# Substitutions in a nanobody against a DUF4258 domain-containing protein

Target, a bacterial DUF4258 domain-containing protein: MRHKWLPATLAGIRELAAQRKVRFTPKALQALAALDLGLDQEDACGVLLDLAPGDLVKRRVSRKTGEWMYVFEPTVAGTVIYVKMVLRDDCVVISFHDEGGEGDESD

Starting nanobody, numbered sequentially along the chain: EVQLVESGGGQVETGGSLRLSCQASGSISDLTQLAWFRQRPGKEREFVATIFKSLDRTTYGSSVKGRFTISRDNAKSTVYLQMNSLKPEDTAVYYCYAQKTRVISWGQGTQVTVSS

A model of the two together, with the target as the first chain:
């Protein structure tokens, strides 16, 4: 599926990750640690830098806040990772887990 | 897709060291991830170590951290796994892994056997 908005969004994510303007919710931090991949938040910024158009799953409007939420599924160390985020002045990572984490994430 | 050939496997005593090599068919400098996995007897394949292109960082599975070191030599298109303080539970077939974005390549595997 081709999305005209995606190149600009990916560029924005990469710029924020390069500047380390990325923060994780407490839930996302716990899920990151549970992956047993040895990843810290700095490594996760590298994952965001490497996101490709083909990693996109969807974008959705949050029912709670009205903001766009972006969902990607990159492969990291052989594991497909569900990454959900919102873009503000920083990149807020809401989810960062494998397929066994939150199951089907509610939007 | 990159062809990968592992070497350096063999038998070693507990506490010993071994260095695995993985020769790639082409340049490794543009790959997004380089990694080692292993499959222990009766177990599923598991993550061992990864080098990420972005930020040039390495990560390790908890069972090997502090004992194993992943590295690369771009000029030789080679990935290495230095394995120190080996234990019988490290006995496995070790696989080289390369990824460029969404394209993954696996090596054929090399056997490592750690005797008591």
């Amino acid at each position: 599926m081709r999305h005209k908005w995606l190149p600009a969004t990916l560029a924005g994510i990469r710029e924020l990750a390069a500047q380390r303007k990325v923060r994780f919710t407490p839930k996302a931090l716990q899920a990151l640690a549970a992956l047993d991949l040895g990843l810290d938040q700095e490594d996760a910024c590298g994952v965001l830098l490497d996101l490709a158009p083909g990693d996109l799953v969807k974008r959705r409007v949050s029912r709670k806040t009205g903001e766009w939420m972006y969902v990607f599924e990159p492969t990291v160390a052989g594991t497909v990772i569900y990454v959900k985020m919102v873009l503000r002045d920083d990149c807020v990572v809401i989810s960062f887990h494998d397929e066994g984490g939150e199951g089907d994430e509610s939007d | 897709e990159v062809q990968l050939v592992e070497s350096g496997g063999g038998q070693v005593e507990t506490g010993g060291s071994l260095r695995l090599s993985c020769q790639a068919s082409g340049s490794i400098s543009d790959l997004t991830q380089l990694a080692w996995f292993r499959q222990r007897p009766g177990k599923e394949r598991e993550f061992v170590a990864t080098i990420f292109k972005s930020l040039d960082r390495t990560t390790y599975g908890s069972s090997v951290k502090g004992r194993f070191t992943i590295s690369r030599d771009n000029a030789k298109s080679t990935v290495y796994l230095q394995m120190n303080s080996l234990k019988p539970e490290d006995t496995a077939v070790y696989y080289c892994y390369a990824q460029k974005t969404r394209v993954i390549s696996w090596g054929q595997g090399t056997q490592v056997t750690v005797s008591s």

All structures and binding effects described here are computed rather than measured.

## Tryptophan in place of Thr59, proline in place of Ile104

In the starting binder, the first parent, CDR2 residue Thr59 hydrogen-bonds to the target's Leu37 backbone and lies against Gly38 and Leu39. Ile104 in CDR3 grazes target Thr75. After these substitutions, the binder is predicted to bind far more loosely. No reliable pose emerges; tryptophan may crowd the target loop, or proline may distort CDR3.

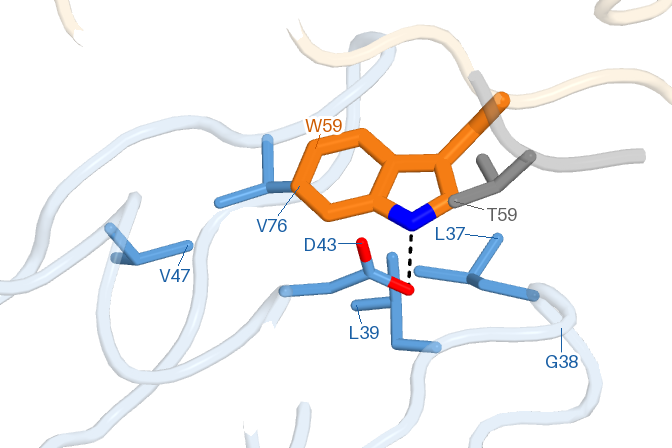
Tryptophan (orange) in place of Thr59 (gray), near target Leu37, Gly38 and Leu39 (blue). Dashes in these pictures mark polar contacts in a single prediction; a bond that most other predictions lack is treated as absent in the text.

## Alanine in place of Thr32, aspartate in place of Tyr97

Thr32 in CDR1 brushes target Asp50, while Tyr97 in CDR3 rests on target Gly78. For predicted binding, the pair is strongly detrimental. The complex cannot be modelled with confidence, perhaps because a small, charged aspartate cannot replace an aromatic surface.

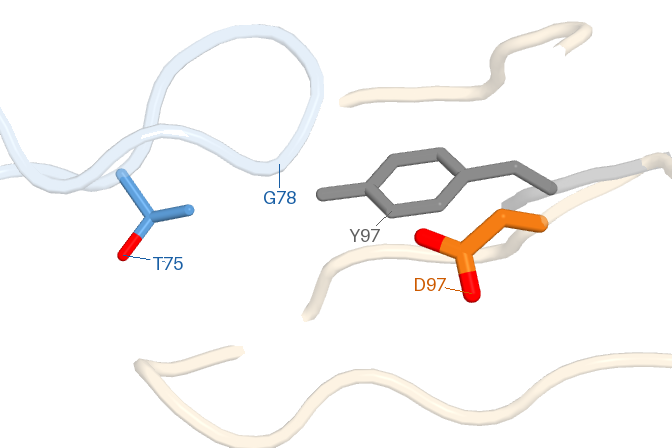
Aspartate in place of Tyr97, near target Thr75 and Gly78.

## Histidine in place of Arg57, leucine in place of Gln99

Arg57 in CDR2 forms salt bridges with target Asp40 and Asp43; Gln99 in CDR3 hydrogen-bonds to the target's Thr75 backbone. With these substitutions, the binder is expected to bind far less avidly. Histidine hydrogen-bonds to Asp43 but loses the salt bridges, and leucine touches Thr75 without bonding. Either polar loss could be responsible.

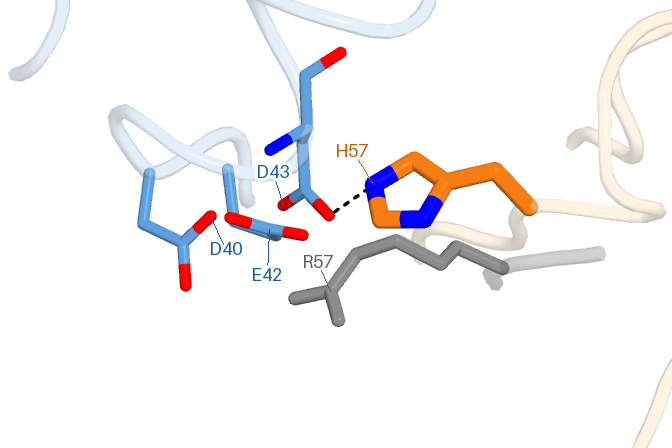
Histidine in place of Arg57, near target Asp40, Glu42 and Asp43.

## Tyrosine in place of Phe52, proline in place of Arg57

Phe52 in CDR2 sits against target Leu39 and Val76, while Arg57 pairs with the target's aspartates. Introducing tyrosine and proline is predicted to lower binding sharply. The pose is uncertain, but proline removes a positive charge and may bend CDR2.

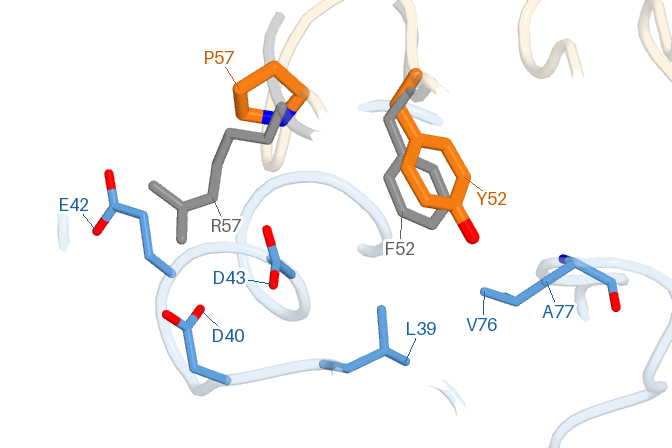
Tyr52 and Pro57 overlaid on the parent's pose, near target Leu39, Asp40, Asp43 and Val76.

## Arginine in place of Gln33, leucine in place of Ile104

Gln33 in CDR1 hydrogen-bonds to the target backbone at Thr75 and Ala77; Ile104 scarcely reaches Thr75. Compared with the parent, this design produces much looser computed binding. It has no dependable pose, possibly because arginine is too long to reproduce glutamine's bonds.

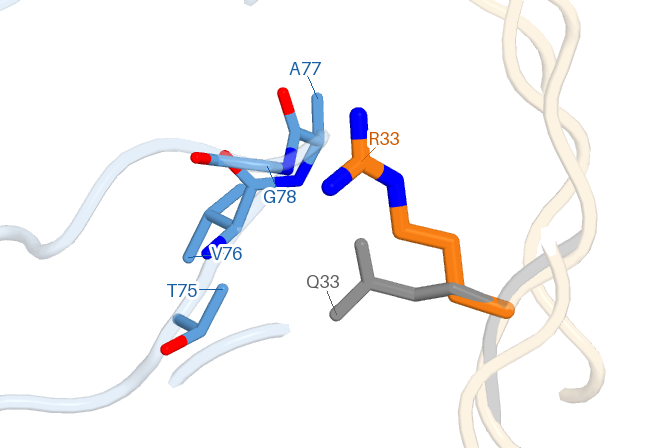
Arginine in place of Gln33, overlaid on the parent's pose near target Thr75 to Gly78.

## Isoleucine in place of Ser54, aspartate in place of Ile104

Ser54 in CDR2 meets a target helix at Gly46 and Leu49 and hydrogen-bonds to Asp50. Ile104 skims target Thr75. After both substitutions, predicted binding is far looser. No convincing complex forms; branched isoleucine may fit poorly against the helix.

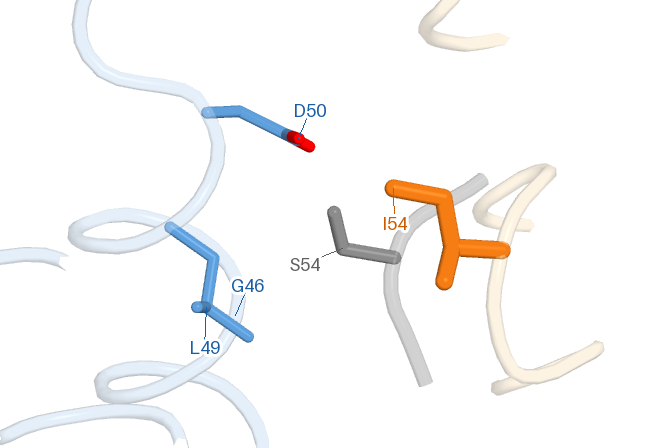
Isoleucine in place of Ser54, overlaid on the parent's pose near target Gly46, Leu49 and Asp50.

## Histidine in place of Ser54, tryptophan in place of Thr59

These small binder residues hydrogen-bond to target Asp50 and the Leu37 backbone, respectively. For modelled binding, replacing them is highly detrimental. The binder's placement is unresolved, and either ring may demand too much room.

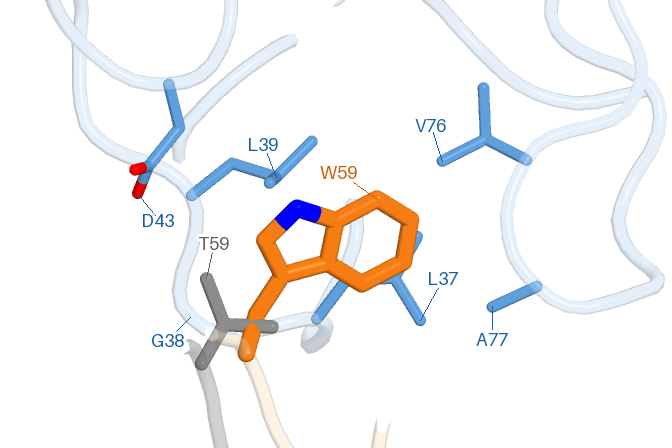
Tryptophan in place of Thr59, near target Leu37, Gly38 and Leu39.

## Lysine in place of Arg57, asparagine in place of Arg102

Arg57 bridges target Asp40 and Asp43, and Arg102 in CDR3 hydrogen-bonds to the target's Gly54 backbone. With lysine and asparagine, the binder is expected to bind less avidly. Lysine keeps the salt bridges, but asparagine only brushes the target, and binder Ser62 loses its bond to target Asp36. The missing hydrogen bonds may explain the decline.

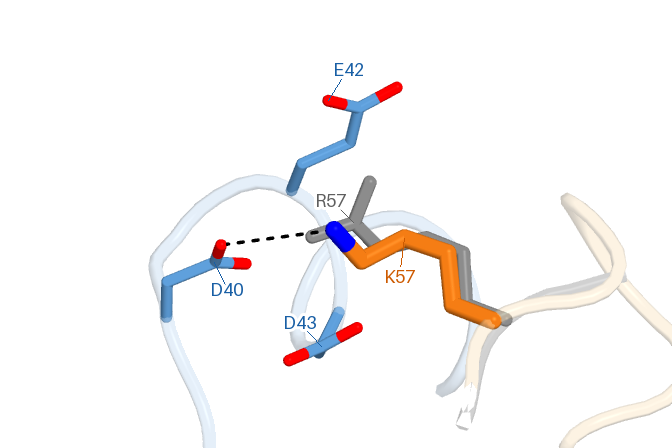
Lysine in place of Arg57, near target Asp40, Glu42 and Asp43.

## Isoleucine in place of Ser54, glutamate in place of Arg102

Ser54 bonds to target Asp50, and Arg102 to the target's Gly54 backbone. Introducing this pair is predicted to lower binding greatly. No trustworthy pose results. Isoleucine may crowd the helix, while glutamate may be repelled by target Asp55.

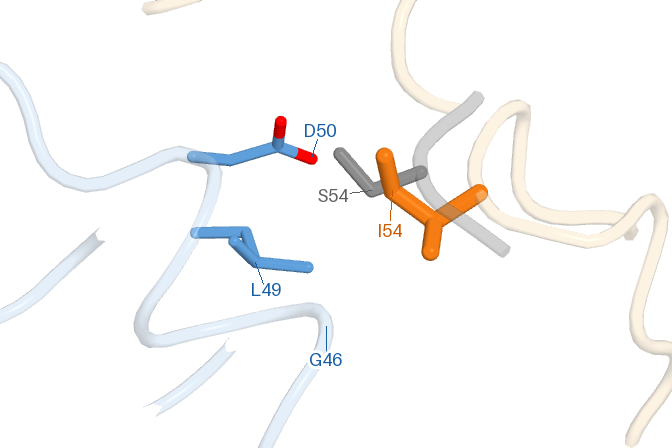
Isoleucine in place of Ser54, near target Gly46, Leu49 and Asp50.

## Tyrosine in place of Gln33, lysine in place of Ser54

Gln33 holds the target backbone at Thr75 and Ala77, and Ser54 lies against the target helix. Relative to the parent, these substitutions produce far looser predicted binding. The new contacts are uncertain, although added bulk at either site is a plausible cause.

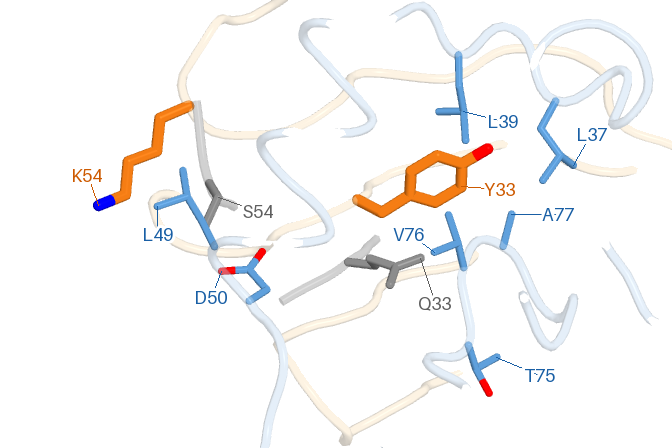
Tyr33 and Lys54, near target Leu49, Asp50, Thr75 and Ala77.

## Valine in place of Thr50, tyrosine in place of Leu55

In CDR2, Thr50 just reaches target Ala77, and Leu55 covers target Arg20, Cys45, Gly46 and Leu49. After these substitutions, the binder is predicted to bind tighter, and this design becomes the parent.

Valine, similar to threonine in shape but nonpolar, settles against Ala77. Tyrosine keeps leucine's contacts, reaches target Glu42, and hydrogen-bonds to target Arg20 and the Ala17 backbone. Better nonpolar packing, the new bonds, or both may account for the gain.

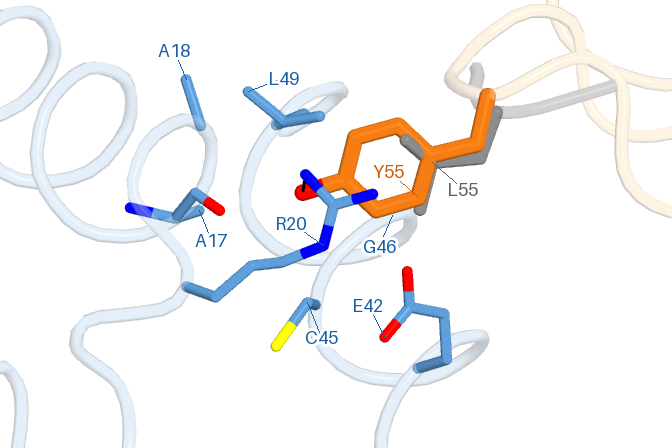
Tyrosine in place of Leu55, near target Ala17, Arg20, Glu42 and Leu49.

## Serine in place of Thr59, glutamine in place of Tyr97

In this parent, Thr59 bonds to the target backbone at Leu37 and Gly38 and touches Leu39. Tyr97 rests on target Gly78 and bonds to its backbone. For predicted binding, the pair is severely detrimental. Serine keeps the bonds but loses Leu39, glutamine hardly reaches Gly78, and binder Tyr55 loses its hydrogen bonds. Threonine's methyl group and the aromatic ring may both supply useful packing.

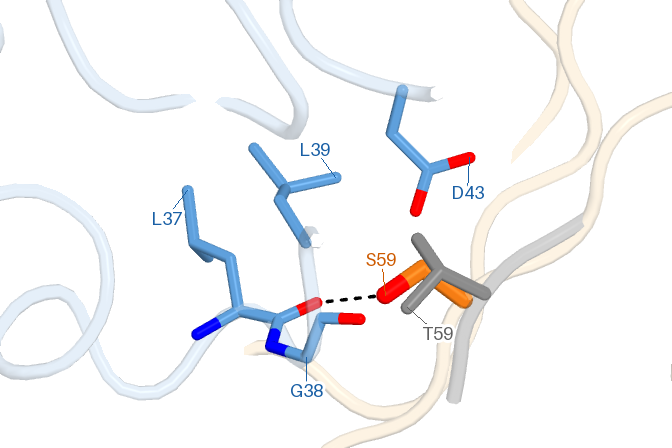
Serine in place of Thr59, near target Leu37, Gly38 and Leu39.

## Lysine in place of Ser54, glutamate in place of Arg102

Ser54 bonds to target Asp50, and Arg102 now forms a salt bridge with target Asp55. With lysine and glutamate, the binder is expected to bind less avidly. Lysine gains a salt bridge to Asp50 but leaves target Gly46, while glutamate puts negative charge beside Asp55. That repulsion, along with lost hydrogen bonds from binder Tyr55, may outweigh the new bridge.

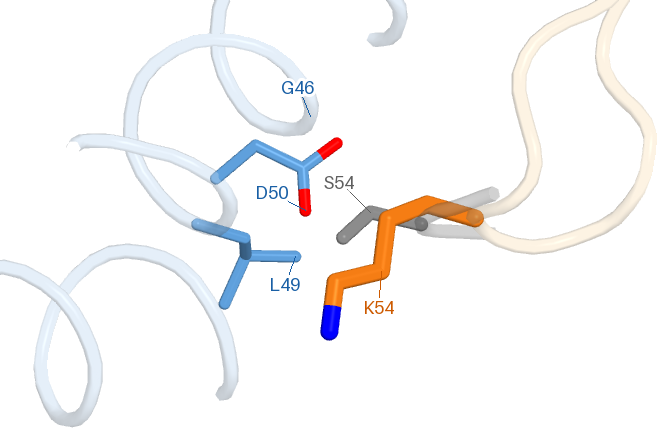
Lysine in place of Ser54, near target Gly46, Leu49 and Asp50.

## Alanine in place of Ser54, leucine in place of Tyr55

Ser54 hydrogen-bonds to target Asp50, and Tyr55 to target Arg20 and the Ala17 backbone. Compared with the parent, this design produces tighter predicted binding. It becomes the new parent, retaining Val50.

Alanine sits against target Gly46, and the restored leucine covers the same residues that tyrosine packed against. Those hydrogen bonds are gone, so they appear dispensable. A methyl group may suit the helix surface left open by glycine, although the contacts do not clearly explain the gain or separate the two substitutions.

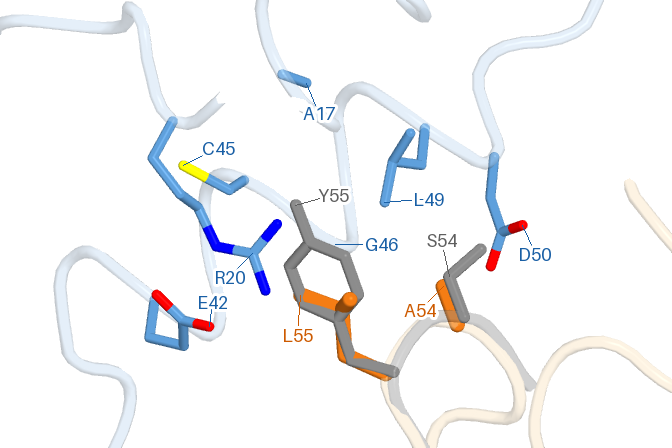
Ala54 and Leu55, near target Arg20, Gly46, Leu49 and Asp50.

## Aspartate in place of Phe52, glutamate in place of Arg102

Phe52 contacts target Leu39 and Val76, and Arg102 pairs with target Asp55. After both become acidic, the binder is predicted to bind much more loosely. No reliable pose is found. Aspartate probably suits the hydrophobic patch poorly, and glutamate may again repel Asp55.

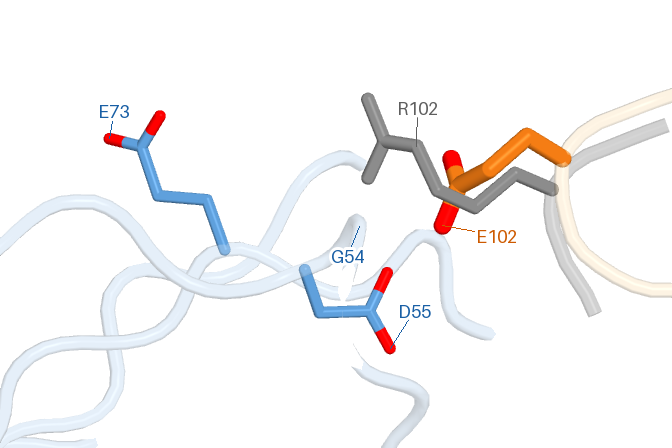
Glutamate in place of Arg102, overlaid on the parent's pose near target Gly54, Asp55 and Glu73.

## Histidine in place of Arg57, asparagine in place of Thr59

Arg57 bridges target Asp40 and Asp43, while Thr59 bonds to the target's Leu37 backbone. For computed binding, these substitutions are strongly detrimental. Both new residues hydrogen-bond to Asp43, but the salt bridges and backbone bond disappear. Mostly neutral histidine again seems a poor replacement for a full positive charge.

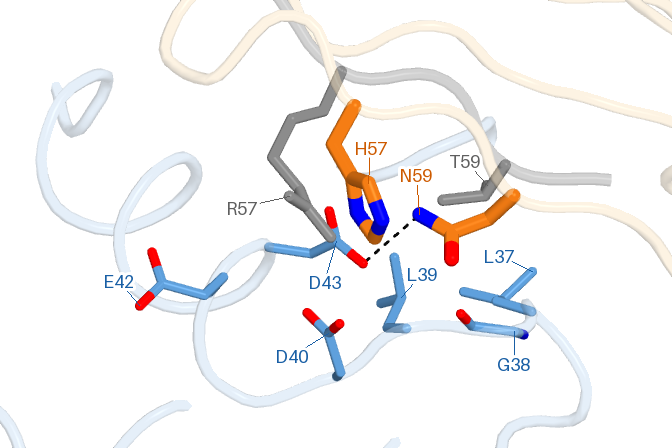
His57 and Asn59, near target Leu37, Gly38, Asp40 and Asp43.

## Histidine in place of Leu55, phenylalanine in place of Tyr97

Leu55 spans target Arg20 and the helix from Glu42 to Leu49; Tyr97 lies on target Gly78. With these substitutions, the binder is expected to bind far less avidly. Phenylalanine keeps the Gly78 contact, whereas histidine merely grazes Leu49. Lost helix packing is the likelier cause, though tyrosine's hydroxyl may also matter.

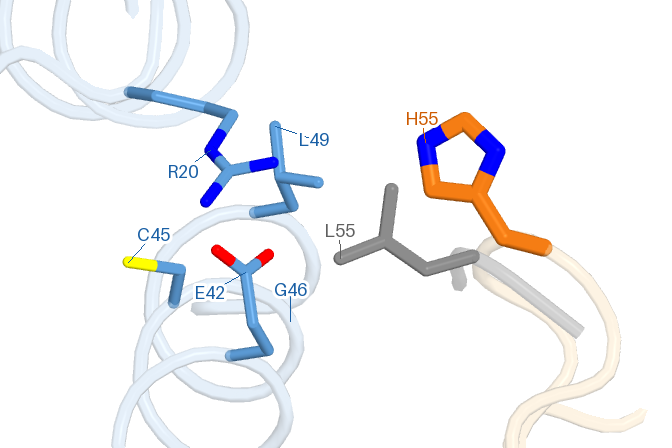
Histidine in place of Leu55, near target Arg20, Cys45, Gly46 and Leu49.

## Tryptophan in place of Tyr97, lysine in place of Arg102

Tyr97 touches target Gly78, and Arg102 engages target Gly54 and Asp55. Introducing tryptophan and lysine is predicted to lower binding substantially. Tryptophan contacts target Ala77 and Gly78. Lysine keeps the Asp55 bridge and bonds to the target backbone at Glu73 instead of Gly54. These modest shifts do not explain so large a decline.

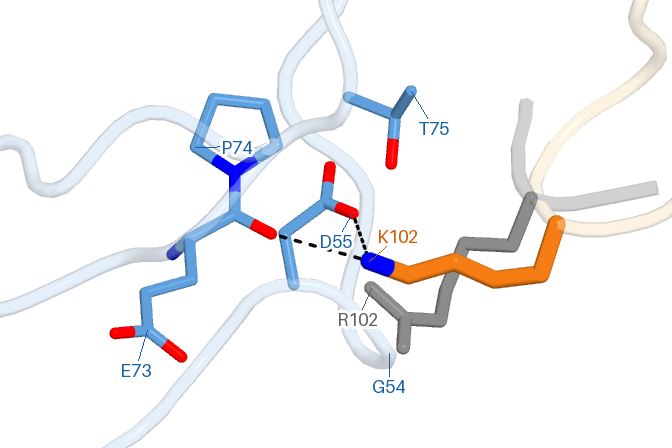
Lysine in place of Arg102, near target Gly54, Asp55 and Glu73.

## Tyrosine in place of Val50, glutamine in place of Ala54

Val50 rests on target Ala77, and Ala54 on target Gly46. Compared with the parent, the larger side chains produce far looser modelled binding. Tyrosine still touches Ala77, but glutamine meets target Leu49 instead of Gly46, and binder Leu55 loses target Arg20. Extra bulk may shift the binder out of its close fit.

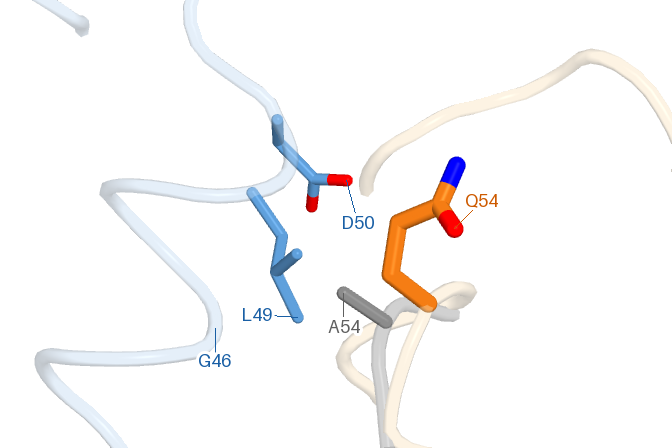
Glutamine in place of Ala54, near target Gly46, Leu49 and Asp50.

## The final design and what the target favors

The best design carries valine in place of Thr50 and alanine in place of Ser54. It is predicted to bind far better than the starting nanobody, with a confidently modelled interface.

Final sequence: EVQLVESGGGQVETGGSLRLSCQASGSISDLTQLAWFRQRPGKEREFVAVIFKALDRTTYGSSVKGRFTISRDNAKSTVYLQMNSLKPEDTAVYYCYAQKTRVISWGQGTQVTVSS

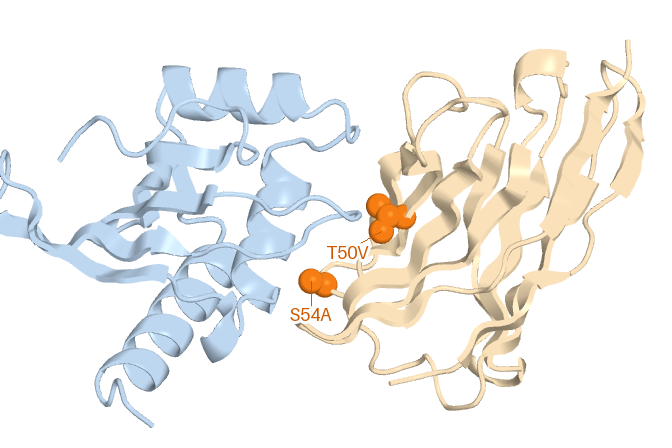
The final complex, with the target pale blue, the binder pale orange, and Val50 and Ala54 as orange spheres.

The predictions favor close nonpolar packing by CDR2: Val50 on target Ala77, Phe52 on target Leu39 and Val76, and small Ala54 beside Leu55 on the target helix around Gly46. Framework residues Phe37 and Phe47, together with Tyr97, add aromatic cover over target Ala77 and Gly78.

Around this packing, they favor positive charge, with Arg57 facing target Asp40 and Asp43 and Arg102 facing target Asp55. The binder's Gln33, Thr59 and Gln99 supply neutral polar side chains that bond to the backbone of target loops.

Because substitutions come in pairs, each positional preference is an inference. Taken together, the predictions argue against bulk at binder positions 33, 54 and 59, acidic residues at 52, 97 and 102, and loss of the positive charge at 57.